The target was a NIPSNAP family containing protein from Streptomycetaceae: MNADGHVHILDQVTLTNDQVSLWLGQFHDRYLPGALGRGMHLDRVWRSPAGRDATTVHILWTLPGIRAFYAMRGAAGADPSVAAFWAATDGYALDRGRRALQPTIPTPTTAPDAETSPGSSARPTPAASTGANA

The starting binder was a nanobody (VHH), numbered sequentially along its chain: QVQLVETGGGLVQPGGSLKLSCAASGSIFDFWSMGWYRQAPGKQRELVATMFLGDPYISEDSVKGRFTISRDNAKNTVYLQMNSLKPEDTAVYYCNALDPRRRNKQYWGQGTQVTVSS

A model of the two together, with the target as the first chain:
Amino acid sequence: MNADGHVHILDQVTLTNDQVSLWLGQFHDRYLPGALGRGMHLDRVWRSPAGRDATTVHILWTLPGIRAFYAMRGAAGADPSVAAFWAATDGYALDRGRRALQPTIPTPTTAPDAETSPGSSARPTPAASTGANA
Amino acid sequence: QVQLVETGGGLVQPGGSLKLSCAASGSIFDFWSMGWYRQAPGKQRELVATMFLGDPYISEDSVKGRFTISRDNAKNTVYLQMNSLKPEDTAVYYCNALDPRRRNKQYWGQGTQVTVSS
């Protein structure tokens, strides 16, 4: 069986340049420990310009599967500190959003374990739909 | 095994300065964060400062403007420069690091006592 059950979450928070360090500190202090405890794994953090005076912070989370994703959402909904953190962020962020993502999956067929070539893993196979506006 | 070793605590008079150091041992180079928490007797542990993804953050409470965090990447060491110390800064100071490679595991040092008293 293929190991591609992972679910990713992309958070994007756009802040004025002078607020980026503050937001990252508050994220680390007030949000990150709870997120780790709900099974979210911090995978990547990037930033990109959003015009000359603003920056978008991009945060990629990984969860091991769809059951973990729904368990995480349930736990987050039951924790008032989660809502409080995002409300505080909304008090000064220029924009934010969250998207759930799945990896592009090759065509779904059963792949044998013997196909474990380097870095491939087996699963070129599959796939979600390829629609542009899913 | 990652170990965090704090040094630089001690007894100091009000208005004095201390520089805490926390060195990480083991083969970890790229923590998500390294930083400092403190715990006074009878109080909850609180964040003082962190270096997260290369960005310094100082708690906005009573330490802003008096404490500075810095990191020496070559030594896997984070520093807390504490100036204009006050009796209310008396606490055990703990180093913390977040390891991206071990499911974002947190590591804590054993703590170093800082006492500000005349």

All structures and binding outcomes described here came from a predictive model and were not measured.

## Variant 1: D55L

The binder was altered by D55L, and its predicted grip on the target loosened. D55, in CDR2, had formed a salt bridge with target R47. With leucine there, the model could not place the nanobody reliably, so there were no new contacts to inspect. Leucine is bulkier than aspartate and offers arginine no polar partner, and either property may have mattered. The starting design remained the running best.

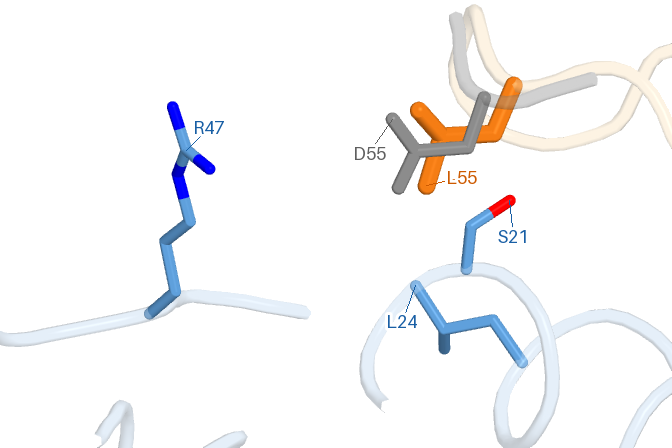
Close-up of D55L with target S21, L24 and R47, showing the old side chain in gray, the new one in orange and the target's residues in blue. The close-ups each come from a single predicted structure, whose polar contacts are dashed; the description keeps to bonds found in a majority of the models.

## Variant 2: L98Y

Variant L98Y brought a large gain in predicted affinity. L98, in CDR3, had only grazed target L32 and L36. The tyrosine lay against target H28 and hydrogen-bonded to it, a natural pairing, since histidine offers both a flat face and polar nitrogens.

The nanobody also settled differently. Its R101 made a main-chain hydrogen bond with the backbone of target L42, R102 met target H41, and R103 met target L36. Meanwhile, binder W32 left target L42 and D43, and binder N104 left L36. The gain probably reflected both the tyrosine's own contacts and this reseating of CDR3. L98Y was carried forward.

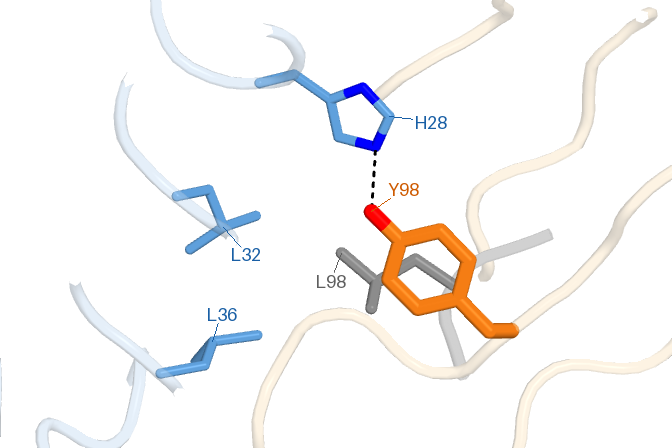
Close-up of L98Y with target H28, L32 and L36.

## Variant 3: F29L

Under F29L, the predicted interaction was strongly disfavoured. Binder F29, in CDR1, had rested against E115 in the target's C-terminal stretch, and the leucine variant gave no trustworthy complex. That peripheral contact hardly explained so large a loss. The ring may also have supported the shape of CDR1, and the running best kept it.

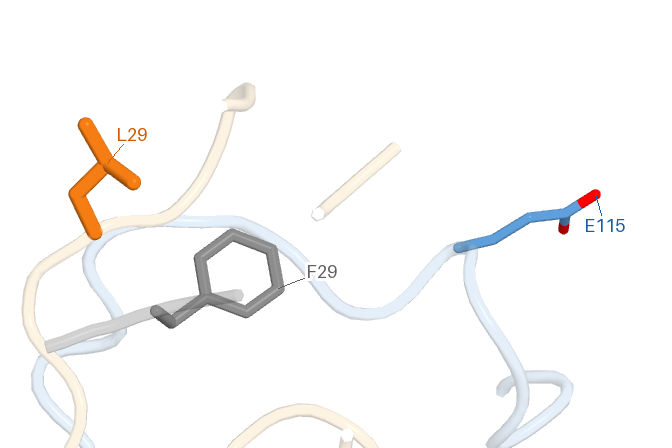
Close-up of F29L with target E115.

## Variant 4: W32F

For predicted binding, W32F was highly unfavourable. Binder W32, also in CDR1, had no persistent contact with the target in the running best, yet with phenylalanine the model found no convincing arrangement of the two proteins. The contacts did not account for this. One possibility is that the larger indole braced the neighbouring binding loops. The mutation was dropped.

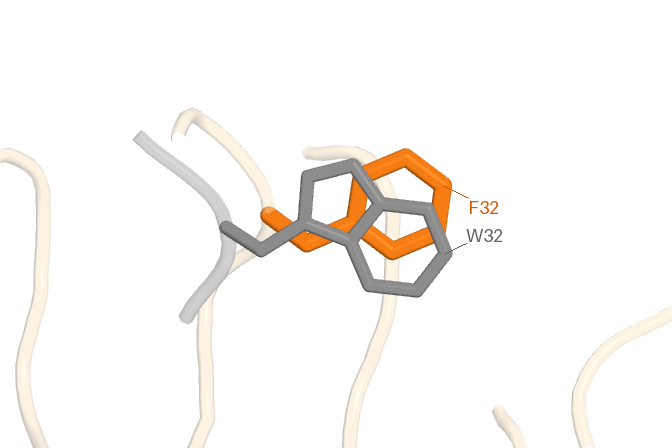
Close-up of W32F, with no target residue near enough to be drawn.

## Variant 5: S59R

Carrying S59R, the nanobody was predicted to bind better than the running best. S59, in CDR2, had made no lasting contact, whereas the long, positively charged arginine reached target D29 and formed a salt bridge. Nearby, binder Y57 gained a hydrogen bond to the same aspartate. An idle position had thus supplied a partner for an acidic group on the target's helix, which plausibly explained the gain. S59R joined L98Y in the running best.

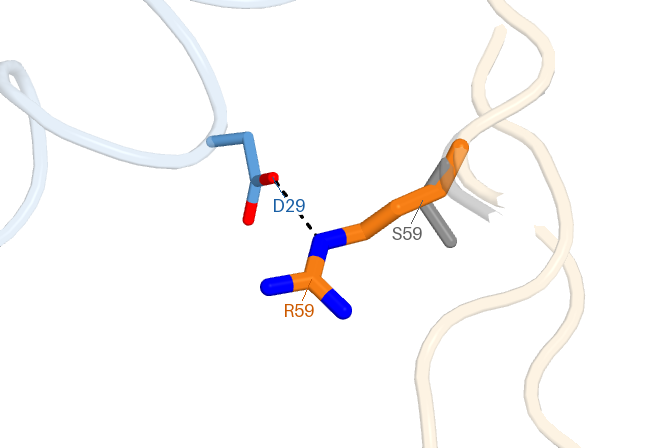
Close-up of S59R with target D29.

## Variant 6: W32F with R59 present

Per the model, W32F severely impaired recognition in this background too. This time there was a complex to examine, and neither tryptophan nor phenylalanine touched the target consistently. The differences lay in CDR3: binder R102 lost target H41, R103 lost target L36, and R101 came close to the like charge of target R44. This supported the inference that W32 acted indirectly, by helping to position CDR3. The tryptophan stayed.

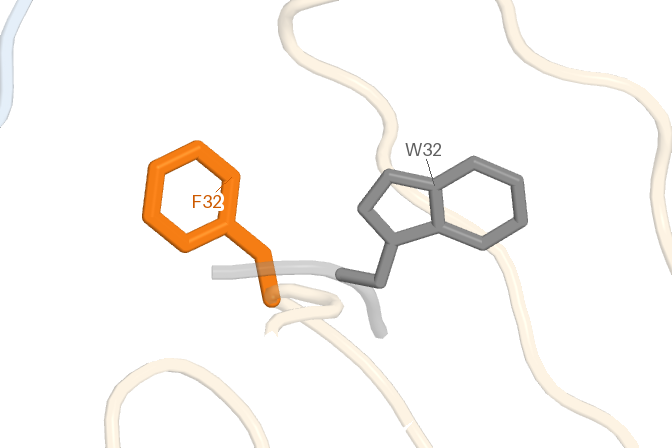
Close-up of W32F in the R59 background, with no target residue close enough to be drawn.

## Variant 7: R102L

Replacing the CDR3 arginine through R102L left the binder's predicted grip about as it was. The arginine had leaned on target H41, and leucine did the same, although the nanobody moved somewhat on the target. The contact apparently needed no positive charge, and a hydrocarbon side chain served as well. The running best kept R102.

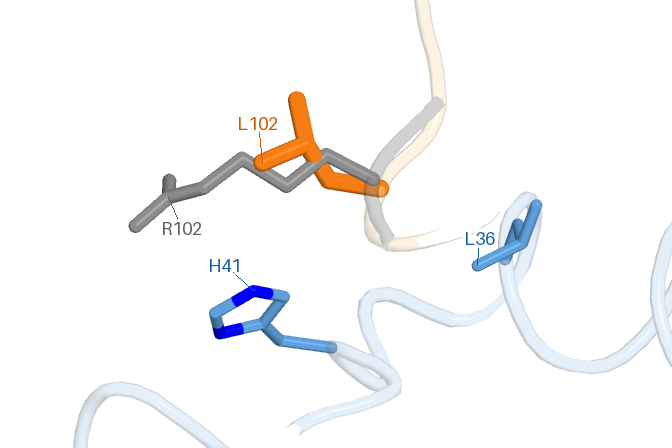
Close-up of R102L with target L36 and H41.

## Variant 8: Y57N

Variant Y57N gave a large loss of predicted affinity. Binder Y57, in CDR2, had lain along the target's helix over G25, Q26 and D29, with a hydrogen bond to D29. Glycine has no side chain, so it leaves a flat patch of helix that a ring can cover closely. Asparagine can form hydrogen bonds, but was probably too short and polar to fill that role. No dependable complex emerged, and Y57 was retained.

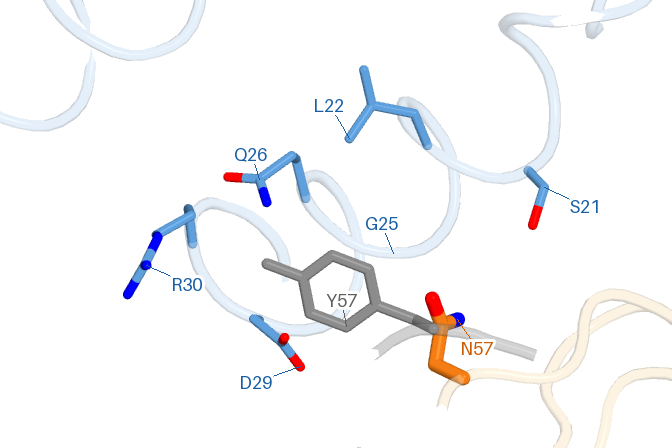
Close-up of Y57N with target S21, L22, G25, Q26, D29 and R30.

## Variant 9: Y57G

With Y57G, the modelled interaction was again heavily disfavoured, and the nanobody could not be placed with any certainty. Glycine removed both the ring that covered target G25 and Q26 and the hydroxyl available to D29. It may also have made the binder's backbone more flexible. The running best was unchanged.

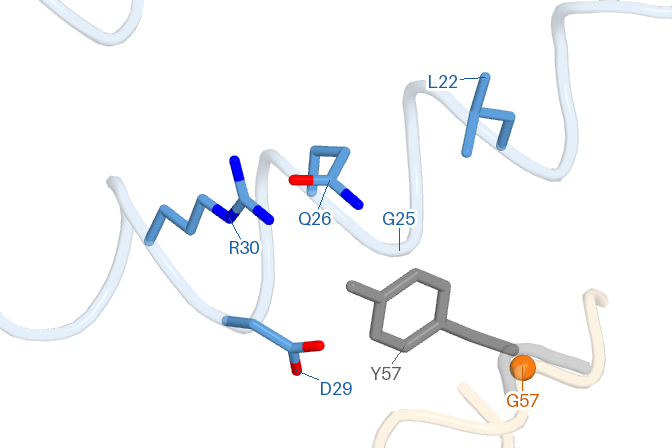
Close-up of Y57G with target L22, G25, Q26, D29 and R30.

## Variant 10: Y57R

Y57R proved very unfavourable for predicted binding. Arginine could in principle have paired with target D29, but binder R59 already did so, and target R30 lay nearby with a positive charge of its own. As the model offered no reliable complex, the cause remained an inference: a flexible, charged chain seemed a poor substitute for a broad ring against the helix. The tyrosine stayed.

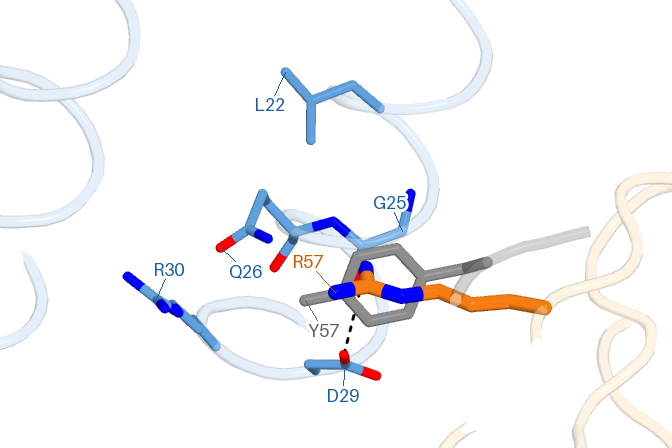
Close-up of Y57R with target L22, G25, Q26, D29 and R30.

## Variant 11: F52V

Bearing F52V, the nanobody was expected to bind far worse than the running best. Binder F52, in CDR2, had sat among target L24, F27, H28, L32 and L42, a largely hydrophobic site between helix and strand. Valine reached only L24 and H28.

The nanobody shifted, losing the contact of its T50 with target H28, the backbone bond from R101 to target L42, and the contact of R102 with target H41. A new hydrogen bond from binder R103 to the backbone of target L36 did not compensate. The site evidently needed bulk as well as hydrophobicity, and F52 was kept.

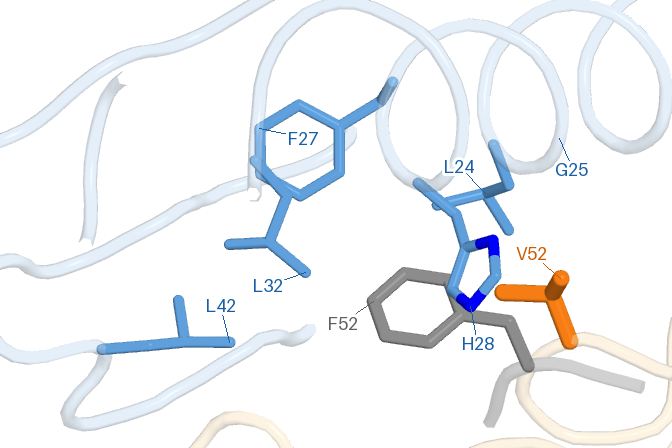
Close-up of F52V with target L24, G25, F27, H28, L32 and L42.

## Variant 12: P100T

According to the model, P100T greatly impaired recognition. Binder P100, in CDR3, had only brushed target L32, L36 and L42, and threonine only brushed H41. The larger changes came elsewhere as the nanobody moved: its Y57 and Y98 lost their hydrogen bonds to target D29 and H28, respectively, and R102 left target H41, while N104 regained target L36. Proline restricts the backbone, so its value probably lay in shaping the loop. The mutation was not kept.

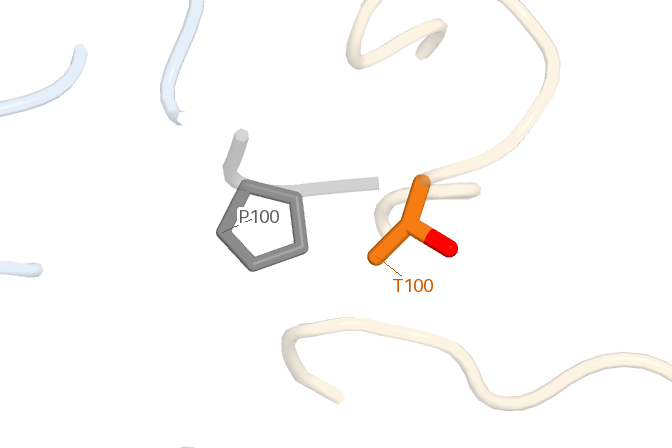
Close-up of P100T, with the old binder laid onto the new pose and no target residue near enough to be drawn.

## Variant 13: R102Y

The binder was altered by R102Y, and its modelled hold on the target stayed much the same. Tyrosine rested against target H41, as arginine and leucine had. Charged, aliphatic and aromatic side chains had now performed alike, which suggested a permissive contact with little chemical preference. R102 remained in the running best.

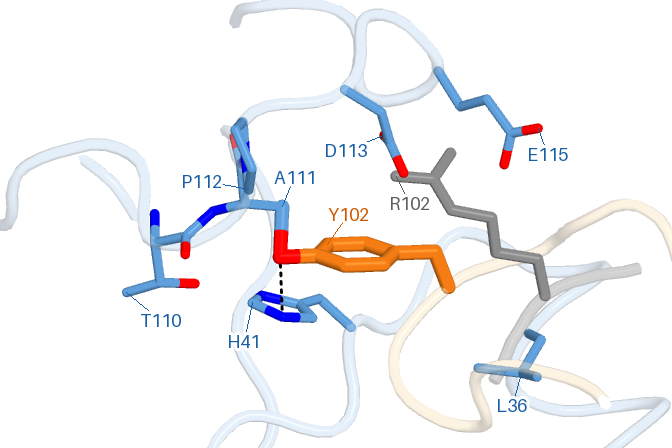
Close-up of R102Y with target L36, H41, T110, A111, P112, D113 and E115.

## Variant 14: P100Y

With variant P100Y, predicted affinity fell sharply. Locally the tyrosine did more than proline had, contacting target H28, L32 and L36 and hydrogen-bonding to H28. However, the nanobody was displaced, binder Y98 lost its hold on H28 entirely, and binder F52 lost target L42, although D55 picked up target L24.

The new ring appeared to take over the histidine from Y98, exchanging one interaction for another. As with threonine, losing proline's backbone constraint probably contributed as well. P100 was retained.

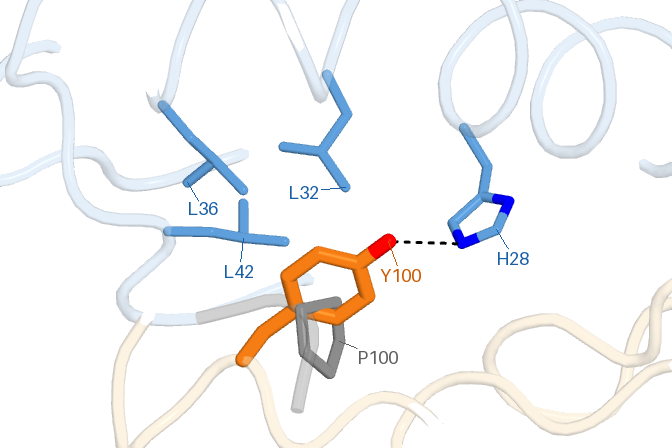
Close-up of P100Y with target H28, L32, L36 and L42.

## Variant 15: D55S

Under D55S, the predicted interaction was favoured. In the running best, binder D55 had touched and hydrogen-bonded to target S21, besides forming its salt bridge with R47. Serine kept contact with S21, though not the hydrogen bond, added target L24, and engaged R47 through a neutral hydrogen bond.

The salt bridge was therefore dispensable. A small, uncharged residue may have fitted more comfortably beside the hydrophobic L24. That would also point to bulk as the problem with leucine, although D55L was tested in an earlier background. D55S was carried forward.

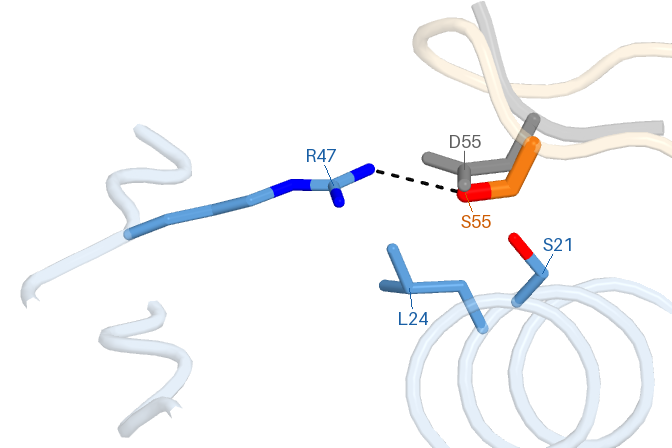
Close-up of D55S with target S21, L24 and R47.

## Variant 16: Y57L

Y57L was unfavourable for predicted binding, though less severely than the earlier mutations at this position. Leucine still covered target G25, Q26 and D29, but could not hydrogen-bond to D29. Binder R59 pressed against D29 and came near the like-charged target R30, while binder S55 lost its hydrogen bond to target R47. Taken together, the variants suggested that nonpolar bulk did part of the job here, with tyrosine's flat ring and hydroxyl doing the rest. Y57 stayed.

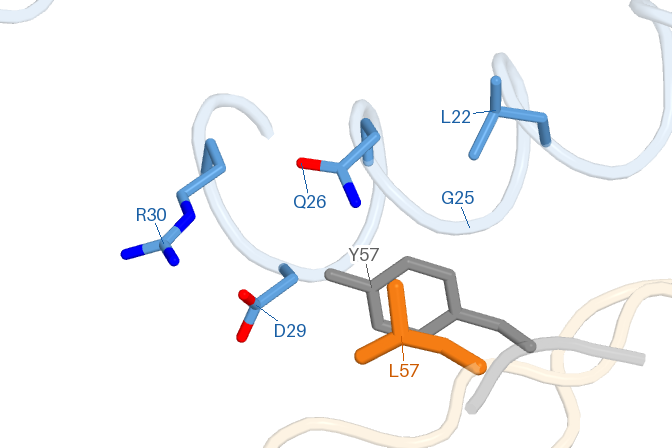
Close-up of Y57L with target L22, G25, Q26, D29 and R30.

## Variant 17: S55A

Carrying S55A, the nanobody was predicted to bind about as well as the running best. Alanine kept the contacts with target S21 and L24 and gave up the hydrogen bond to R47, while binder R59 drew close to target R30. Since the hydroxyl could go at no clear cost, serine's advantage over aspartate probably came from its small size or lack of charge. S55 was retained.

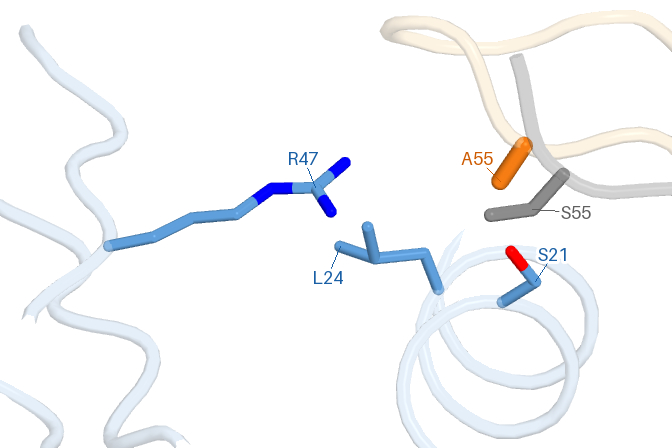
Close-up of S55A with target S21, L24 and R47.

## The overall best design

The best design carried L98Y+S59R+D55S. It was predicted to bind far better than the starting nanobody, with a confidently modelled interface.

Its sequence was: QVQLVETGGGLVQPGGSLKLSCAASGSIFDFWSMGWYRQAPGKQRELVATMFLGSPYIREDSVKGRFTISRDNAKNTVYLQMNSLKPEDTAVYYCNAYDPRRRNKQYWGQGTQVTVSS

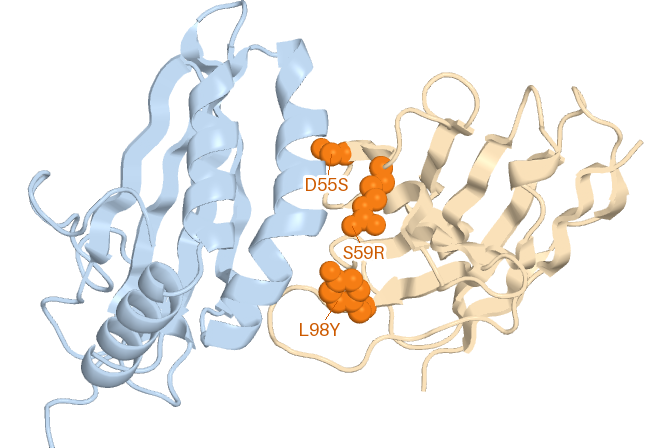
The whole final complex, with the target in pale blue, the binder in pale orange and the side chains that differ from the start as orange spheres.

## What the target wants from a binder

The predictions favoured a binder that covered the helical surface around target H28 and D29 and reached onto the adjacent strands. That meant a large hydrophobic ring at binder position 52 to fill the site among target L24, F27, H28, L32 and L42, a tyrosine at 98 for H28, a tyrosine at 57 lying over G25 and bonding to D29, and an arginine at 59 to pair with D29. Position 55 did best with a small, neutral residue, serine or alanine, while 102 accepted each side chain tried. Binder S33, L47, T50, L53 and R101 also contacted the target, but were never varied.

The predictions argued against shrinking F52, replacing Y57, putting leucine at 55, or introducing a ring at 100 that competed with Y98. They also favoured leaving binder F29, W32 and P100 alone. These residues touched the target little or not at all, yet replacing them was costly, probably because they held the binding loops in shape.